Target, bacterial ribosome-binding factor A: MSERMRRVNEAVRSVVADALGDLQDPRIGLVTVTGVKITPDLREGKVFVSVLGNEKKRRASLAGLESATGFVQARLGRDLRLRRTPALTFEYDPSVEHGVHMSKLIEQLDPGPAPEPDDDEQTG

Starting binder, a nanobody (VHH): EVQLVESGGGLVQAGESLRLSCAASGSVGNFDWAGWYRQPPGKQREGVAAIYSDGSADYAESVKGRFAISKANAKNTVYLQMNSLRPEDTAVYYCKVLMRRSTYWGQGTQVTVSS

Backbone model:
């Protein structure tokens, strides 16, 4: 991969990560951009993401990201001076483990003696 | 306008604990969900923990069993209890909430864990 394309991928990754932080779709949970690959002709790009939670929450987040593709692409075109704004697709990054039972495990492991908890504090 | 104020960060030694707080100001309702991100030095922000309106939570694998997220709806506050801290937990921690169909971010609080 050329130095130019490495810089393009890095620039796109930064803008996309910032744009994803501004999305207001409740289906989208805590999403982390783990990588971006833009084709050399700048026509297409893949955005790899990790998502906290089980498979149901992952699917909901990806559906929300797909709905937001236009918003992200518009931000990309506005913030970067590329010859072409790539058509983006969002893909789950399977290299990140996700715990289908993590929330259940945490509930069972009730936090130890933390600082004095509030009456209305709810721990997940 | 909703403003989030994070607090509780600082410098600690490995193995110690910290408790982060994220308080929402203004006339706010309950969170649809709330969570914490962190940005380690020279790296991108990554999700750490989320708590949902029903009280359930999700955690990144790297903090599972050490961190606990909680909320106090009457105070419009979200907490992150961080136990057994490691040097790799060093980062700026950001609170993020979804409420009233909008997302809000805190300004970040620094957590530094020395070996």
């Amino acid at each position: 991969m050329s130095e130019r394309m490495r810089r393009v991928n890095e620039a796109v990754r930064s803008v996309v990560a910032d744009a994803l932080g501004d999305l207001q779709d409740p289906r989208i949970g805590l999403v982390t951009v783990t990588g971006v690959k833009i084709t050399p002709d700048l026509r297409e790009g893949k955005v790899f993401v990790s998502v906290l939670g089980n498979e149901k929450k992952r699917r909901a987040s990806l559906a929300g990201l797909e709905s937001a593709t236009g918003f992200v692409q518009a931000r990309l075109g506005r913030d970067l001076r590329l010859r072409r704004t790539p058509a983006l697709t969002f893909e789950y990054d399977p290299s990140v483990e996700h715990g289908v039972h993590m929330s259940k495990l945490i509930e069972q492991l009730d936090p130890g003696p933390a600082p004095e908890p509030d009456d209305d504090e709810q721990t997940g | 306008e909703v403003q989030l104020v994070e607090s509780g960060g600082g410098l600690v030694q490995a193995g110690e604990s910290l408790r982060l707080s994220c308080a929402a100001s203004g006339s706010v309702g309950n969170f649809d969900w709330a969570g914490w991100y962190r940005q380690p030095p020279g790296k991108q922000r990554e999700g750490v923990a989320a708590i949902y309106s029903d009280g359930s939570a999700d955690y990144a694998e790297s903090v599972k069993g050490r961190f606990a997220i909680s909320k106090a709806n009457a105070k419009n506050t979200v907490y992150l209890q961080m136990n057994s801290l490691r040097p790799e937990d060093t980062a700026v921690y950001y609170c993020k909430v979804l409420m009233r169909r909008s997302t809000y971010w805190g300004q970040g609080t620094q957590v530094t864990v020395s070996s």

The site centred on the target's loop from L23 to L30, the helix preceding it, and the strand residues V31 and T32. Beside these lay a second target patch, running from V51 to K57. Residues are numbered sequentially along each chain, not by an antibody scheme. Nothing here was measured: the structures were modelled, and each effect on binding reflects how a structure prediction rated the interface. Each variant was made from, and compared with, the best design up to that point, called the template.

## Variant 1: A50V

The CDR2 replacement A50V was predicted to boost binding greatly. Alanine had touched only target L30, whereas valine reached both L30 and L52, probably filling a hydrophobic gap between the two leucines. Binder Y52 and D58 gained hydrogen bonds to the backbone of target L52 and G53, respectively, although D58 lost its salt bridge to target K57. This variant became the template.

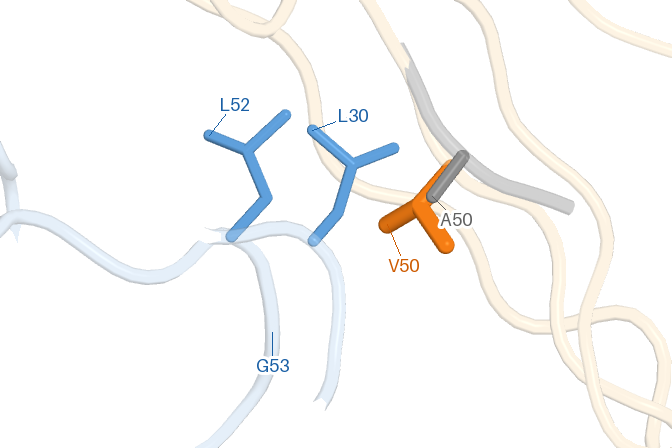
A50V beside target L30, L52 and G53, with the old side chain gray, the new one orange and target residues blue. In every panel, a dashed line is a polar contact in that particular model; the discussion ignores those that don't recur across predictions.

## Variant 2: Y52W

With Y52W in CDR2, computed binding went down. Tyrosine had hydrogen-bonded to the backbone of target L52 and rested against G53 and K57. Tryptophan lay against target G29 and K57 without that bond, and hydrogen bonds from binder D58 and T103 also disappeared. The larger ring apparently could not stand in fully for the phenol.

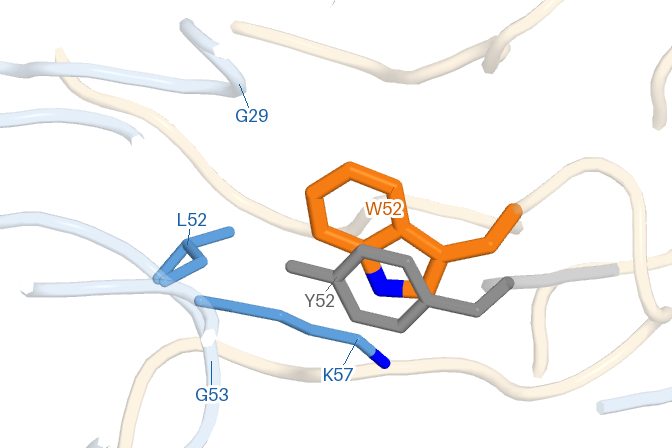
Y52W with target G29, L52, G53 and K57.

## Variant 3: W33Y

W33Y, in CDR1, was strongly disfavored by the calculation. Tryptophan had lain against target G29, where the absence of a side chain lets a flat ring approach the backbone. Although tyrosine is also aromatic, the variant could not be placed reliably on the target, leaving the cause unclear.

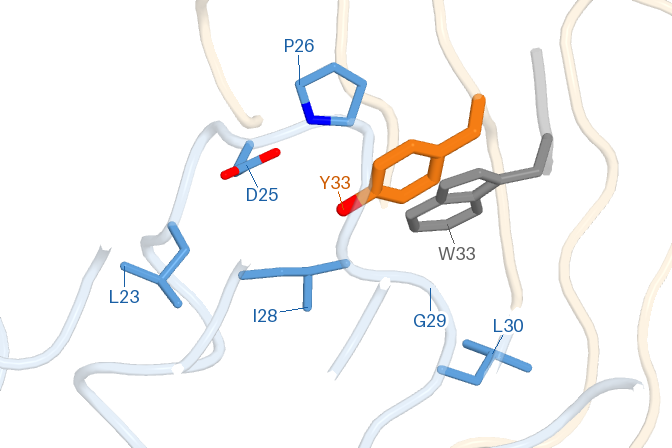
W33Y at the target loop, including P26, I28, G29 and L30.

## Variant 4: Y52K

Y52K in CDR2 came out far behind in the prediction, with no dependable binding geometry. Lysine removed the ring and hydroxyl that had met the target, and its positive charge may have been unwelcome near target K57.

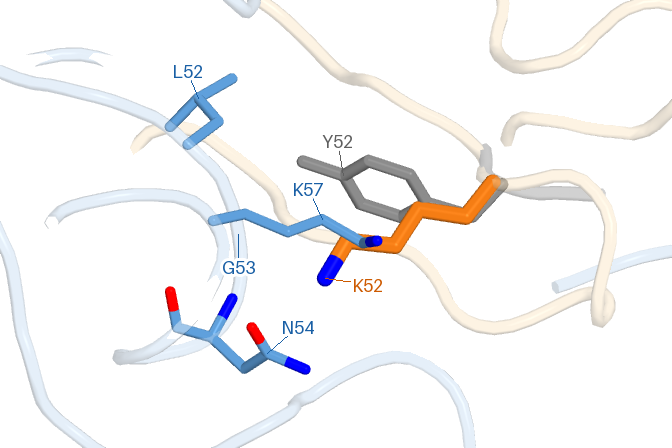
Y52K laid onto the template's pose, near target L52, G53, N54 and K57.

## Variant 5: Y52S

Predicted affinity was much lower with Y52S, and the modelled complex was uncertain. Serine retains a hydroxyl but is probably too short to reach the backbone of target L52 or to cover G53 and K57.

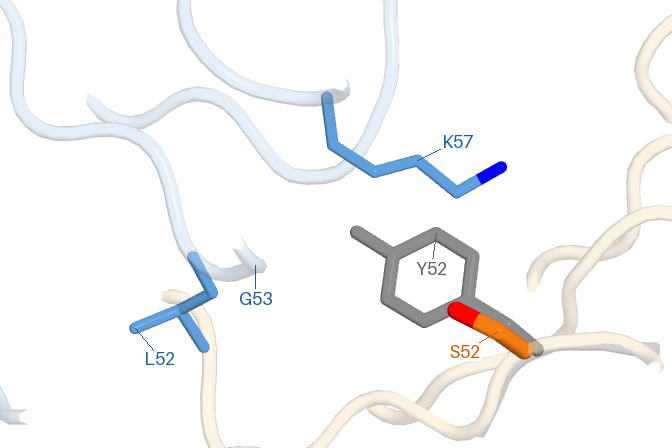
Y52S with target L52, G53 and K57.

## Variant 6: A57Y

The calculation favored A57Y in CDR2. Like alanine, tyrosine contacted only G124, the last residue of the target sequence. The gains lay elsewhere: binder W33 met target L30, binder I51 met target Q122, and binder D54 formed a salt bridge with target K57. The benefit may therefore have been indirect. A57Y joined A50V in the template.

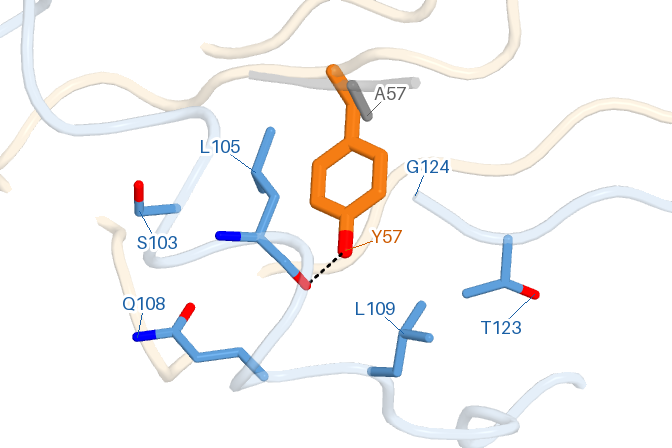
A57Y with target residues including L105, L109, T123 and G124.

## Variant 7: W33H and T103V

Together, W33H in CDR1 and T103V in CDR3 came out ahead in the prediction. Histidine kept the contact with target G29 but gave up L30. Valine traded threonine's hydrogen bonds to target L23 and Q24 for nonpolar contact with Q24, which binder L98 now also touched. Binder Y52 gained contact with target G29 and a hydrogen bond to the L30 backbone, perhaps because the smaller histidine left it room. Neither replacement could be credited alone, and both were carried forward.

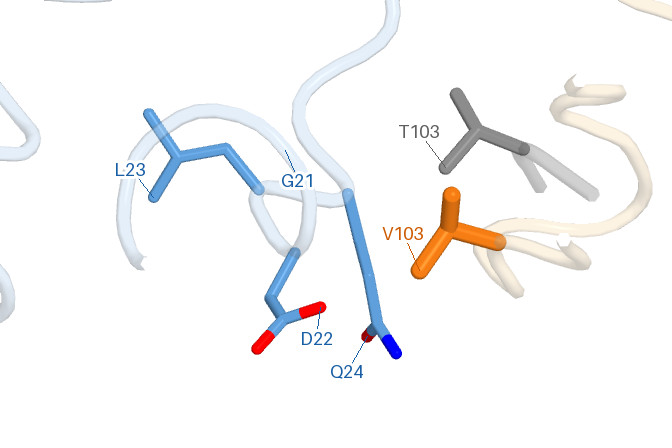
T103V beside target G21, D22, L23 and Q24.

## Variant 8: Y52D

Y52D in CDR2 was predicted to diminish binding sharply and gave no trustworthy complex. The template's tyrosine spanned both patches, hydrogen-bonding to the backbone of target L30 and L52. Aspartate could in principle pair with target K57, but presumably lacked the reach and flat surface to bridge the site.

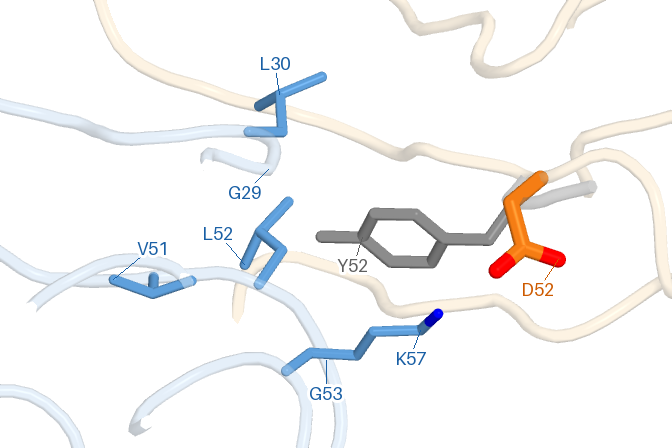
Y52D laid onto the template's pose, near target G29, L30, L52 and K57.

## Variant 9: D58Y

Computed binding was essentially unchanged by D58Y in CDR2. Tyrosine kept the contacts with target L52 and G53 and added N54 and K57, but lost aspartate's hydrogen bond to the G53 backbone. Broader contact may have offset the missing bond. The template retained D58.

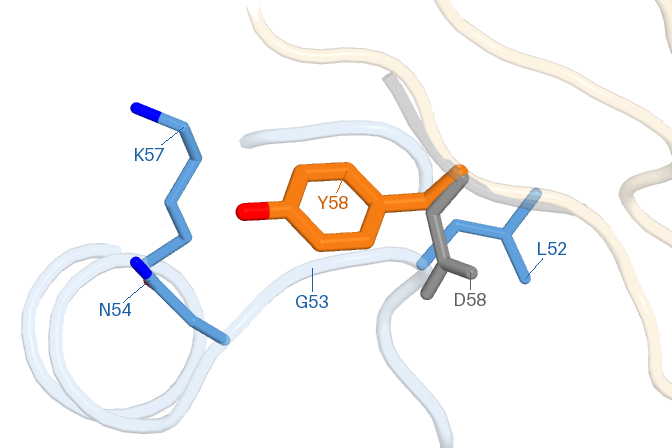
D58Y with target L52, G53, N54 and K57, the template laid onto the new pose.

## Variant 10: H33T

With H33T in CDR1, predicted affinity was far lower, and the binder's placement became uncertain. A short, branched threonine probably could not cover target G29 as the histidine and tryptophan rings had.

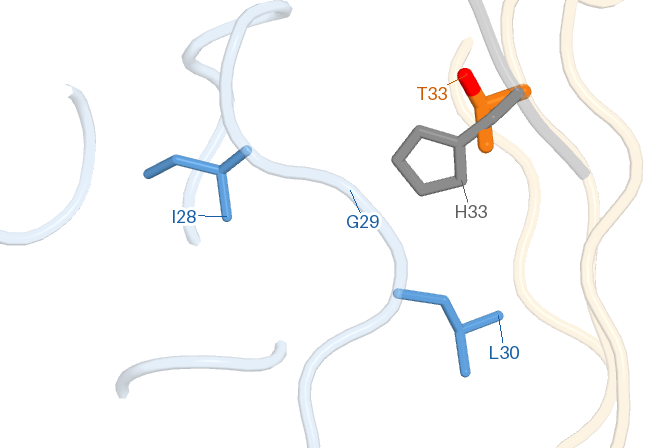
H33T laid onto the template's pose, beside target I28, G29 and L30.

## Variant 11: S56E and D58N

The CDR2 pair S56E and D58N came out about level with the template in the prediction. Serine had only grazed target K57, whereas glutamate formed a salt bridge with it, touched G53 and hydrogen-bonded to N54. Asparagine stayed against target L52 and G53 but lost the backbone hydrogen bond, while binder K64 gained a bond to target S103. Gains and losses may have cancelled, or the added polar contacts may have offered little over contact with water. Neither replacement was kept.

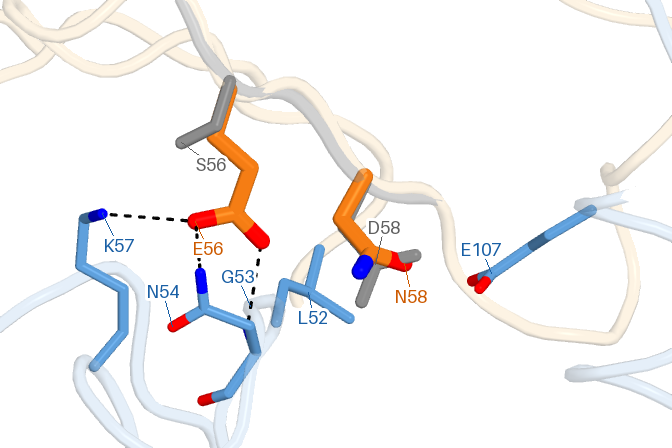
S56E and D58N near target L52, G53, N54 and K57, the template laid onto the new pose.

## Variant 12: R101T

R101T in CDR3 was heavily disfavored by the calculation. Arginine had only brushed target Q24, and threonine made a backbone hydrogen bond to it. However, the binder shifted: its D58 gained a salt bridge to target K57, but its H33 and Y52 left target G29, and Y52 lost the bond to target L30. Arginine may thus have supported the overall orientation indirectly.

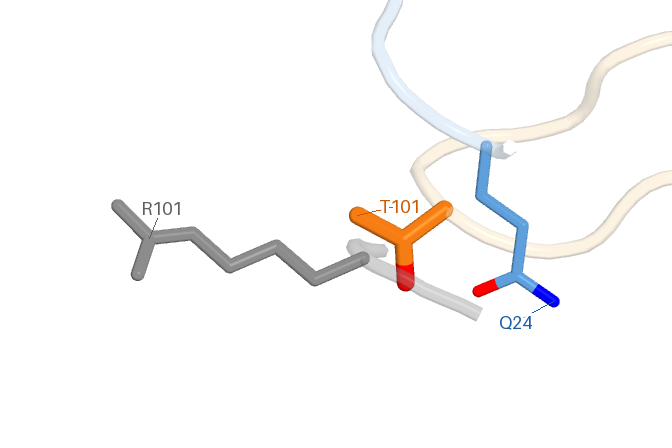
R101T beside target Q24.

## Variant 13: H33W and Y52W

Computed binding went down steeply when H33W in CDR1 was combined with Y52W in CDR2. The restored W33 touched target G29 and L30, while W52 met target G53 and K57 with neither of tyrosine's hydrogen bonds. The binder moved, and its L98 lost target Q24. Two bulky rings may have crowded the site, although their separate shares were not resolved.

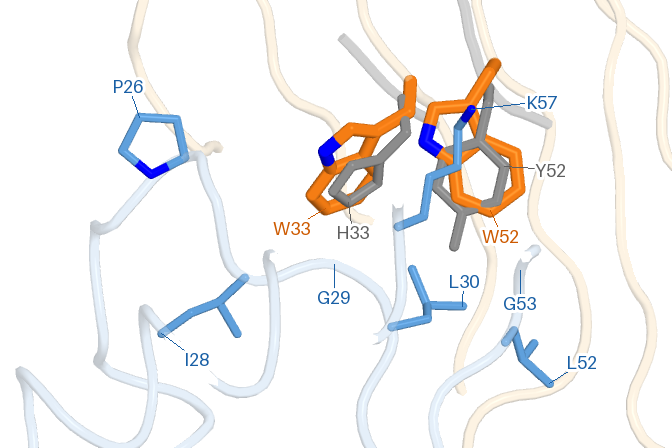
H33W and Y52W near target G29, L30, G53 and K57, the template laid onto the new pose.

## Variant 14: K96N

K96N, at the base of CDR3, was predicted to diminish binding greatly. Lysine had made only marginal contact with target L20 and G21, and asparagine made no consistent target contact. The binder changed position, bringing its A72 against target E121. These contacts did not explain so large a loss.

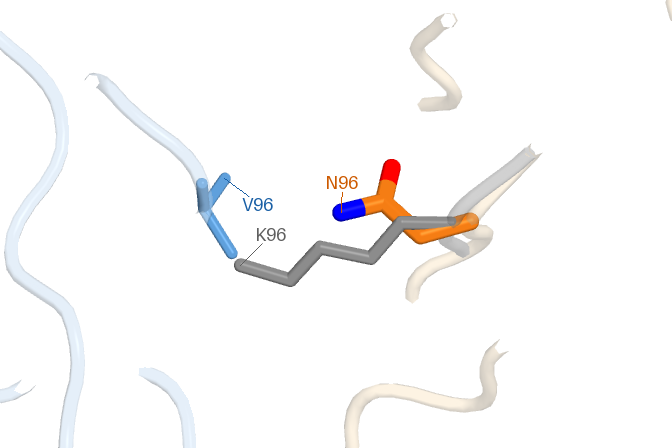
Binder replacement K96N with target V96, the template laid onto the new pose.

## Variant 15: V50A and Y52W

Predicted affinity was lower with V50A and Y52W, both in CDR2. In a shifted complex, alanine still touched target L30 and L52, and binder V103 gained a backbone hydrogen bond to target Q24. Tryptophan lay against target L52, G53 and K57 but again lacked tyrosine's hydrogen bonds. Either replacement could have contributed to the decline.

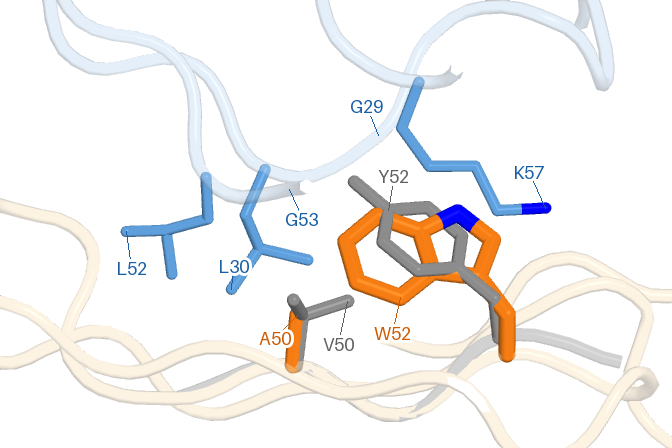
V50A and Y52W near target G29, L30, L52, G53 and K57, the template laid onto the new pose.

## Variant 16: Y52L

Y52L in CDR2 fell far behind in the prediction and yielded no reliable arrangement. Leucine has neither a flat ring nor a hydroxyl to offer the backbone of target L30 and L52, which suggested that hydrophobicity alone was insufficient.

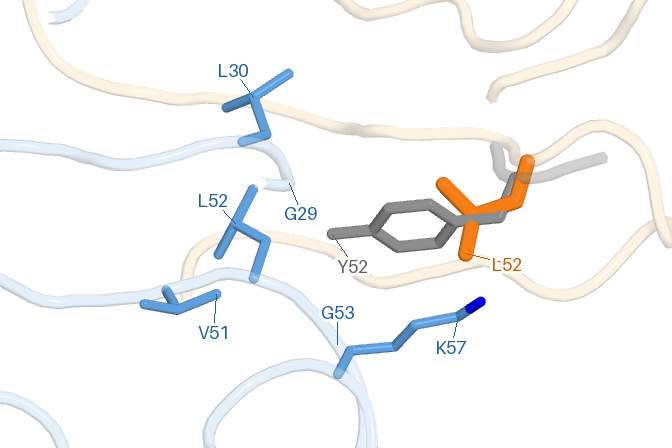
Y52L laid onto the template's pose, near target G29, L30, L52 and K57.

## Variant 17: K96T

The calculation strongly disfavored K96T in CDR3, and no convincing complex emerged. As with asparagine, losing lysine's faint contact with target L20 and G21 hardly accounted for the result. Its length or charge may instead have helped to shape CDR3.

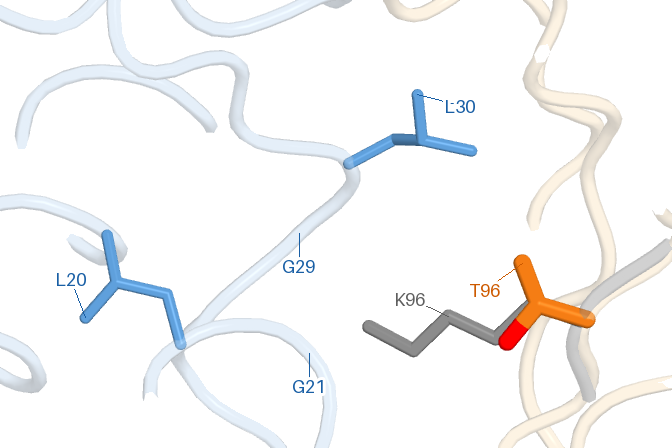
K96T laid onto the template's pose, near target L20, G21, G29 and L30.

## Variant 18: D58I

With D58I in CDR2, computed binding dropped sharply, and the binder could not be positioned with confidence. Aspartate had touched target L52 and hydrogen-bonded to the G53 backbone. Variants carrying tyrosine or asparagine had lost that bond without a net penalty, so isoleucine's branching or wholly nonpolar character was the likelier cause.

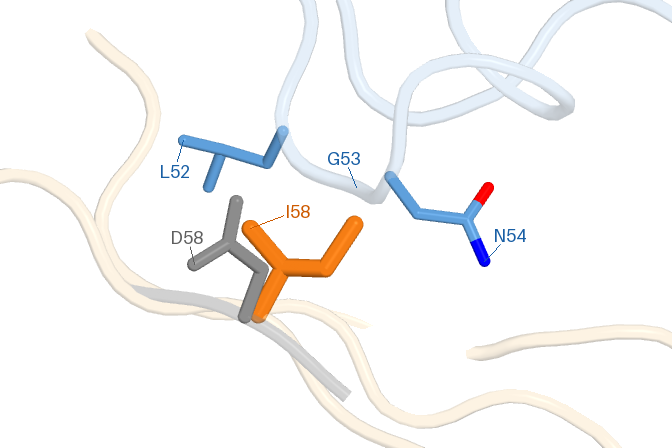
D58I laid onto the template's pose, beside target L52, G53 and N54.

## Final design and target preferences

The best design was variant 7, which carried W33H, A50V, A57Y and T103V. Its predicted binding was far above that of the starting nanobody, and its interface was modelled with confidence.

Final sequence: EVQLVESGGGLVQAGESLRLSCAASGSVGNFDHAGWYRQPPGKQREGVAVIYSDGSYDYAESVKGRFAISKANAKNTVYLQMNSLRPEDTAVYYCKVLMRRSVYWGQGTQVTVSS

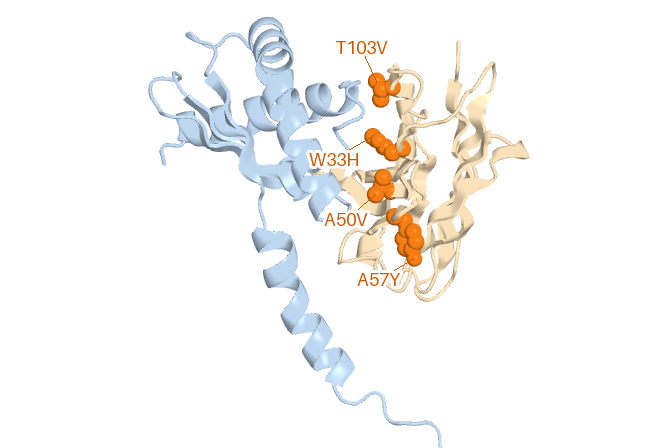
The final complex, with the target pale blue, the binder pale orange and side chains that differ from the start as orange spheres.

The predictions favored a binder that bridged the target's G29–L30 loop and its L52–K57 patch. Central to this were valine at binder position 50, against the two target leucines, and tyrosine at 52, which combined ring contact with hydrogen bonds to the target backbone. Binder position 33 accommodated histidine or tryptophan over target G29, with histidine favored in combination with V103 against target Q24. Tyrosine was preferred to alanine at binder position 57, and 58 tolerated side chains bearing a polar group. Binder framework residues Y37, Q44, R45, G47, E61 and W105 also lined the interface but were not varied.

The predictions argued against every tested replacement of binder Y52, against tyrosine or threonine at 33, and against isoleucine at 58. They also favored retaining binder K96 and R101 despite their scant direct contact, while extra contacts from binder positions 56 and 58 to target N54 and K57 brought no net computed gain.